# Fitting an antibody to the charged helices of an XRE family regulator

A surface crowded with charges poses an awkward problem for a binder: association strips water from those groups, and the interface has to offer something in return. The site here, on an XRE family transcriptional regulator from Bifidobacterium pseudolongum, was largely helical, with glutamates on one stretch and arginines, a lysine and an exposed phenylalanine on another. All structures and effects on binding described here were predicted by computation, not measured.

Target sequence: MDKTQWLNNATHNASAEGISETAKIPRATVFRRKRDMSFTAEEVIAIARAYHANPLTGLVAFGYLTEQEAGMAAGRERLTLDAAGDETLLEELARRLGHRIN

Starting antibody Fv: VH: EVQLVESGGGLVQPGGSLRLSCAASGYSITDYYMHWVRQAPGKGLEWVGYNNAYLGSSNYNEKFKGRFTISSDKSKNTAYLQMNSLRAEDTAVYYCSRHTDKDGFDYWGQGTLVTVSS VL: DIQMTQSPSSLSASVGDRVTITCRASQAIDDFVAWYQQKPGKAPKLLIYSASKLYTGVPSRFSGSGSGTDFTLTISSLQPEDFATYYCQETYDYPFTFGQGTKVEIK

Modelled complex:
Amino acid sequence: MDKTQWLNNATHNASAEGISETAKIPRATVFRRKRDMSFTAEEVIAIARAYHANPLTGLVAFGYLTEQEAGMAAGRERLTLDAAGDETLLEELARRLGHRIN
Amino acid sequence: EVQLVESGGGLVQPGGSLRLSCAASGYSITDYYMHWVRQAPGKGLEWVGYNNAYLGSSNYNEKFKGRFTISSDKSKNTAYLQMNSLRAEDTAVYYCSRHTDKDGFDYWGQGTLVTVSS
Amino acid sequence: DIQMTQSPSSLSASVGDRVTITCRASQAIDDFVAWYQQKPGKAPKLLIYSASKLYTGVPSRFSGSGSGTDFTLTISSLQPEDFATYYCQETYDYPFTFGQGTKVEIK
Repeated sequence: MDKTQWLNNATHNASAEGISETAKIPRATVFRRKRDMSFTAEEVIAIARAYHANPLTGLVAFGYLTEQEAGMAAGRERLTLDAAGDETLLEELARRLGHRIN
Repeated sequence: EVQLVESGGGLVQPGGSLRLSCAASGYSITDYYMHWVRQAPGKGLEWVGYNNAYLGSSNYNEKFKGRFTISSDKSKNTAYLQMNSLRAEDTAVYYCSRHTDKDGFDYWGQGTLVTVSS
Repeated sequence: DIQMTQSPSSLSASVGDRVTITCRASQAIDDFVAWYQQKPGKAPKLLIYSASKLYTGVPSRFSGSGSGTDFTLTISSLQPEDFATYYCQETYDYPFTFGQGTKVEIK
């Protein structure tokens, strides 16, 4: 899934203004980021959290993690970040992969 | 294929109230903020405020706060401008317009005239 | 609040002329400027966004430039259909504000 597809899915096709308001990222920053899909890893995580989406899939889409490092990117229905939290999800992924993420 | 159609303008006496509607088609009003802009006869453009139909939030030019309320109804794909305690200086054409990621108002309605006169 | 001071307030020009309209912001606003054309009895139309980007379907004779506080709309070769009033607008911070307008008249 590319950067734009992930963002549109996670935010339900939100505008740049909507992302700024919901994720509490300054307006000017979001407009600049959307011009070339240059959101930082921290911004991808903030957007995913604000929209109750899986930040690992966002980090993969933006190239900050590989699919192997994320381990669960293809199976979003089996694990949701709303229920697990980011640290708990990373611990579960590490356990399932037998510590390959190190 | 995006269209915005304002309605509800007319003649009203000072102190009166009027509700304007902006019916959108060709896109969902939850995708982009809807703005209201007014223009007094022979004058320039003045920003009134916006509605975020996704979150149900609104923001206002301070000079209208307390008298004007901006809202929306997602099921009708329509935004509203409720104007209360109207004054002669509120006489204007009122436009709704869509603000997009191109950071401009790319579609405008035709405008609806509000005349406040005794 | 940001003030947008537009000049001139009106100008007369001939078909084929190069027309320049300026807009000054009361503070630095990067490139957060849009330009609109409005004909009598009609809604404004977007010409330029982000100070210099041409909106889809707008003729290439329109261009925008500037960053910071000083912005310019240029019509490289004025056409009869360009007779209108032009507005700049900042999109940096709420409340959004417009310049007072420039009426372009054909001699």

Numbering runs sequentially along each chain, without an antibody scheme. Residues marked heavy or light belong to the antibody, and all others to the target.

In the starting model, heavy CDR-H1 and CDR-H2 gathered around E17 and E21. Aspartates from CDR-H3 and CDR-L1 paired with R27, R32, K34 and R35, while heavy H99 and light F32 lay against F31. This design was the initial running best.

## Heavy D31→T/Y33→K

Both mutations fell in CDR-H1. Heavy D31 only grazed N13 and S15, whereas heavy Y33 lay against E17 and G18 and hydrogen-bonded to E21 and the E17 backbone. Predicted binding was greatly reduced. The mutant had no reliable docked arrangement, and either mutation could have been responsible.

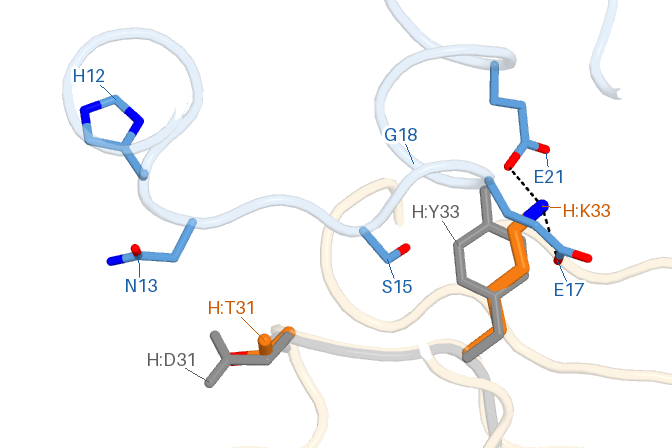
Heavy D31→T/Y33→K near S15, E17, G18 and E21, with old side chains in gray, new ones in orange and target residues in blue. Only one of the repeated predictions is pictured each time, with dashes for its possible hydrogen bonds; the text follows the consensus of the predictions, so the two can differ.

## Heavy Y33→R

Arginine alone replaced the tyrosine that sat over G18, between the two glutamates. This was a far poorer predicted binder, and it could not be placed on the target with confidence. A positive charge looked complementary here, but a flexible, strongly hydrated side chain was probably a poor substitute for a rigid ring against the helix.

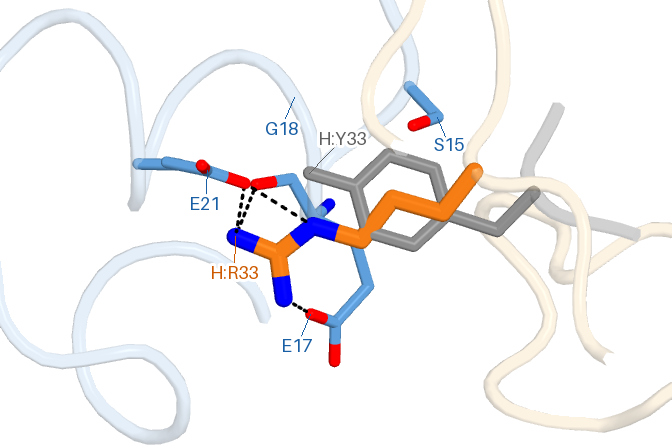
Heavy Y33→R beside S15, E17, G18 and E21.

## Heavy Y33→K

Lysine now took the place of the same ring and its hydrogen bonds, with heavy D31 left intact. The modelled interaction became much weaker, again without a dependable pose. Lysine alone was thus enough to account for the earlier double mutant, and neither basic residue appeared able to replace the aromatic packing.

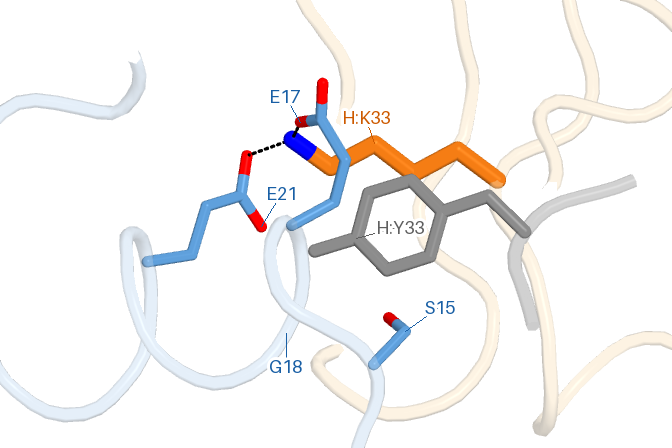
Heavy Y33→K with S15, E17, G18 and E21.

## Heavy H99→F

Heavy H99, in CDR-H3, hydrogen-bonded to R27 and rested against F31. Phenylalanine there was predicted to boost binding greatly, and the mutant became the running best.

The new ring packed against E17, R27 and F31 together. Around it, heavy H35 gained a hydrogen bond to E17, light Y94 gained one to R27, and heavy D103 switched its salt bridge from R27 to R35. A larger, less polar ring probably fitted better between F31 and the carbon stems of the charged residues, leaving neighbors to satisfy their polar ends.

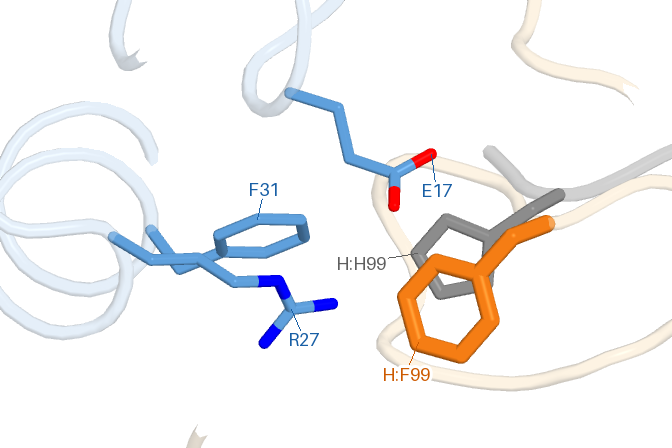
Heavy H99→F among E17, R27 and F31.

## Heavy L55→F / light Y94→H

Heavy L55, in CDR-H2, leaned on E21. Light Y94, in CDR-L3, hydrogen-bonded to both E17 and R27 and also packed against the arginine. The double mutant was inferior by the score and was set aside.

Heavy F55 lay against T22 instead, while the shorter light H94 scarcely reached R27. Losing the tyrosine's link between two opposite charges was a plausible cause, although this mutant could not separate the two mutations.

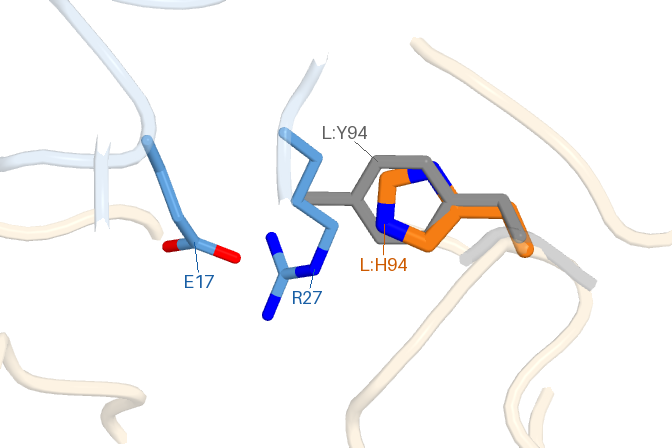
Light Y94→H next to E17 and R27.

## Heavy Y33→D/D101→S

In the running best, heavy Y33 covered E17, G18 and E21 and retained its hydrogen bonds. Heavy D101, in CDR-H3, touched S15 and A16, hydrogen-bonded to the A16 backbone and formed a salt bridge with K34. Together these mutations were predicted to diminish binding severely.

No trustworthy complex emerged. Aspartate would have replaced the ring with a negative charge beside two glutamates, and serine could not have kept the salt bridge; how much each mattered remained unknown.

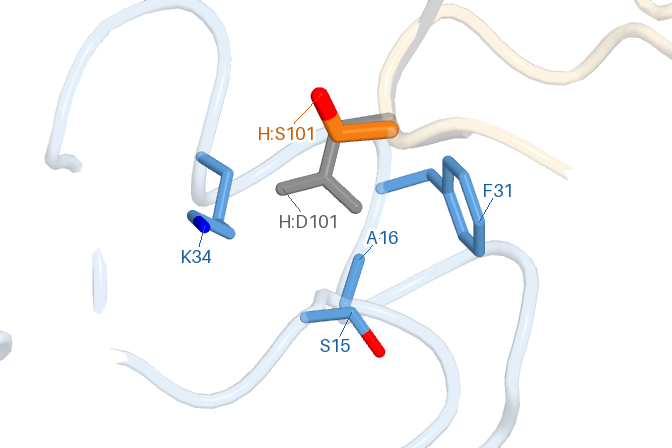
Heavy D101→S near S15, A16, F31 and K34, with the mutant laid onto the earlier design's pose.

## Heavy Y33→F

This mutation removed only the hydroxyl from the tyrosine that hydrogen-bonded to E21 and the E17 backbone. Predicted binding was improved, and the mutation joined heavy H99→F in the running best.

Heavy F33 lost those hydrogen bonds but still covered E17, G18 and E21. Heavy N52 now packed against E21, and heavy Y54 against the target's Y51. The ring, it seemed, was what this position needed, and the hydroxyl may not have repaid the cost of leaving water.

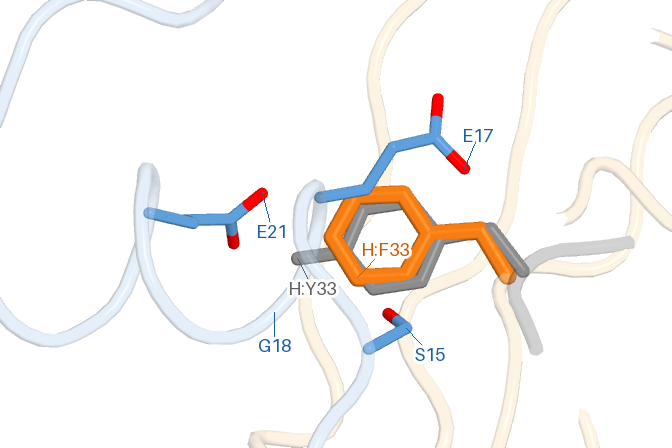
Heavy Y33→F alongside S15, E17, G18 and E21.

## Light D30→E

Light D30, in CDR-L1, formed a salt bridge with R32. Lengthening it by one methylene left predicted binding essentially unchanged, so the aspartate stayed. Glutamate made the same salt bridge, presumably because the flexible arginine could accommodate either length.

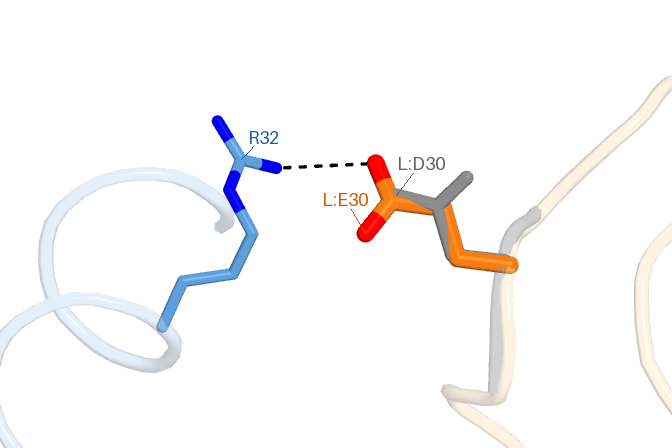
Light D30→E opposite R32.

## Heavy Y54→V / light K53→S

Heavy Y54, in CDR-H2, rested on the target's Y51, and light K53, in CDR-L2, held its positive charge close to R35. The mutant was a better predicted binder, and both mutations were carried forward.

Neither new residue made a persistent contact with the target. Relief of repulsion between the lysine and R35 was an attractive explanation, but neither mutation was tested alone. The design could at least do without the packing on Y51.

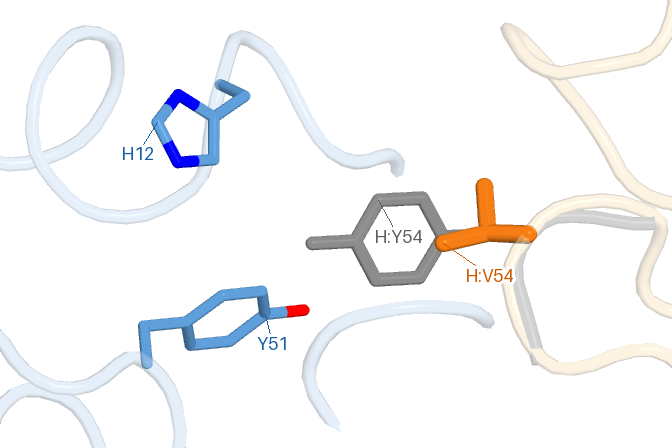
Heavy Y54→V with the target's H12 and Y51.

## Heavy L55→I

The leucine lying against E21 was exchanged for its β-branched isomer. The modelled interaction was about as strong as before, and the running best stood. Isoleucine only brushed E21, suggesting that close packing here contributed little.

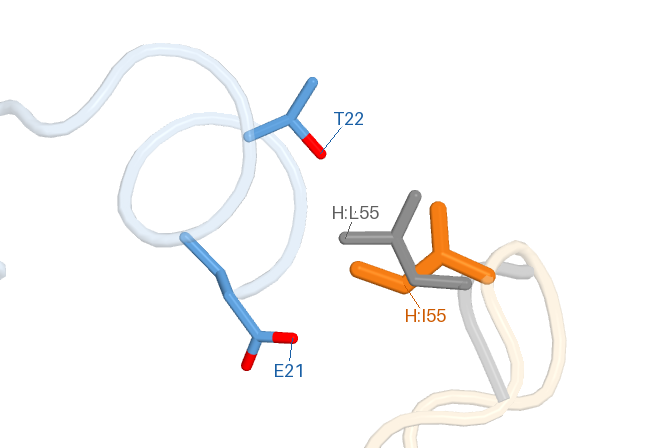
Heavy L55→I near E21 and T22.

## Light S50→V

Light S50, in CDR-L2, made only glancing contact with R35. Valine had no appreciable effect on predicted binding and was not retained. It too remained at the fringe of R35. Heavy D103 regained a salt bridge with R27, but that extra contact brought no evident benefit.

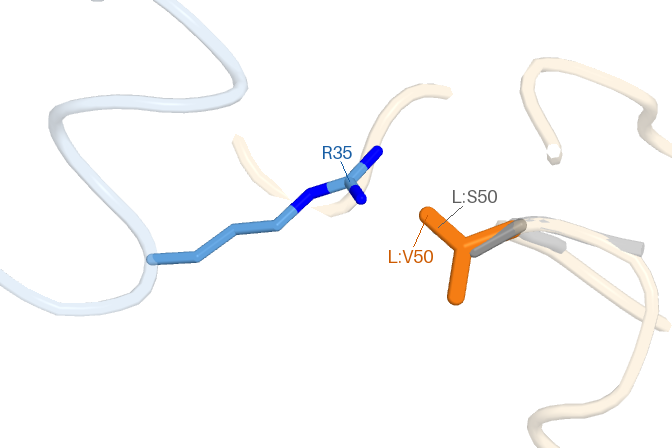
Light S50→V beside R35.

## Heavy L55→F

Phenylalanine again replaced the leucine on E21, this time with light Y94 in place. By the score, the mutant was level with the running best, which kept its leucine.

The ring shifted onto T22, apparently trading one modest contact for another. This pointed to light Y94→H as the likely liability in the earlier pair, though the background had changed in between.

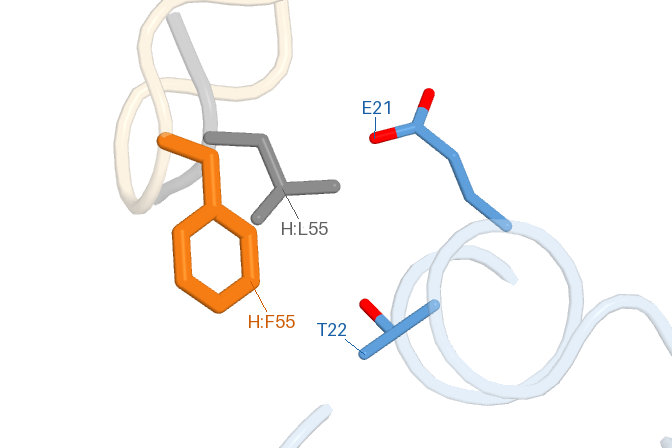
Heavy L55→F with E21 and T22.

## Light Y92→E

Light Y92, in CDR-L3, packed against A28, on the basic stretch of the target. With glutamate, predicted binding stayed about the same, and the mutation was not adopted. The new side chain still touched A28 but gained no salt bridge, so neither a ring nor a negative charge appeared to offer a particular advantage.

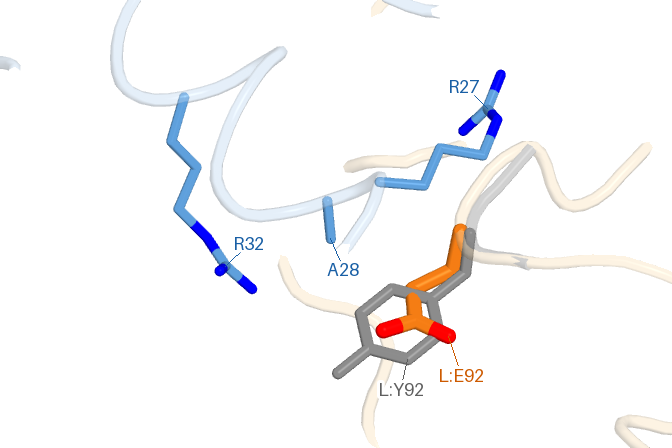
Light Y92→E near R27, A28 and R32.

## Heavy F33→N / light S50→K

Heavy F33 covered E17, G18 and E21, while light S50 sat at the edge of R35. The modelled interaction weakened drastically, and the running best was retained.

The mutant found no convincing pose. Loss of the ring fitted every earlier result at heavy position 33, but lysine near R35 could also have introduced repulsion, so the effect could not be assigned to asparagine alone.

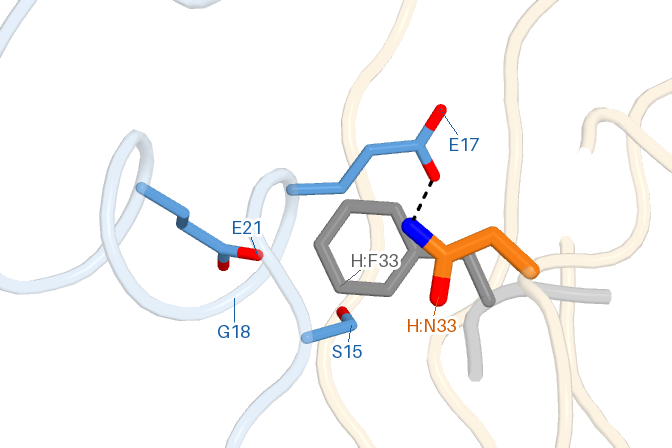
Heavy F33→N beside S15, E17, G18 and E21.

## Light D30→L

Leucine replaced the aspartate paired with R32, removing its charge. Predicted binding was effectively unchanged, and the mutation was left out. Leucine packed against R32 instead. Taken with the glutamate mutant, this suggested that the salt bridge was worth little more than a nonpolar contact, as is common where water competes for the charges.

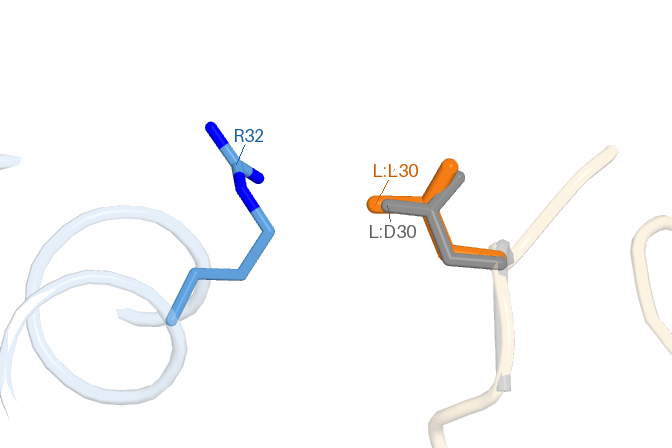
Light D30→L against R32.

## Heavy Y33→F/Y54→V/H99→F / light K53→S

The best design overall carried these four mutations. It was a far better predicted binder than the start, with a confidently modelled interface.

Final antibody Fv: VH: EVQLVESGGGLVQPGGSLRLSCAASGYSITDYFMHWVRQAPGKGLEWVGYNNAVLGSSNYNEKFKGRFTISSDKSKNTAYLQMNSLRAEDTAVYYCSRFTDKDGFDYWGQGTLVTVSS VL: DIQMTQSPSSLSASVGDRVTITCRASQAIDDFVAWYQQKPGKAPKLLIYSASSLYTGVPSRFSGSGSGTDFTLTISSLQPEDFATYYCQETYDYPFTFGQGTKVEIK

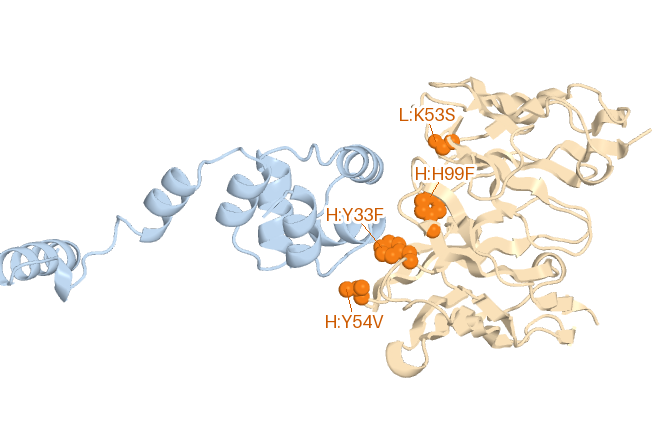
The whole final complex, with the target in pale blue, the antibody in pale orange and side chains that differ from the start as orange spheres.

## What the target wanted

The predictions favored aromatic packing surrounded by polar partners. Phenylalanine suited heavy position 33, over E17, G18 and E21, and heavy position 99, between E17, R27 and F31. Around these rings, heavy H35 hydrogen-bonded to E17, and heavy Y50, N52 and S57 to E21. Light Y94 linked E17 with R27 and appeared worth preserving.

On the basic side, the final model paired heavy D101 with K34, and heavy D103 and light D31 with R35, while light F32 covered A28, F31 and R32. These contacts were not tested individually. Heavy position 55 and light positions 30 and 92 tolerated varied side chains without predicted gain, as light position 50 tolerated valine.

The predictions favored keeping positive charge away from R35, though that evidence came only from paired mutations. Most clearly, they argued against trading the ring at heavy position 33 for a charged or small polar side chain, even one that seemed to complement the neighboring glutamates.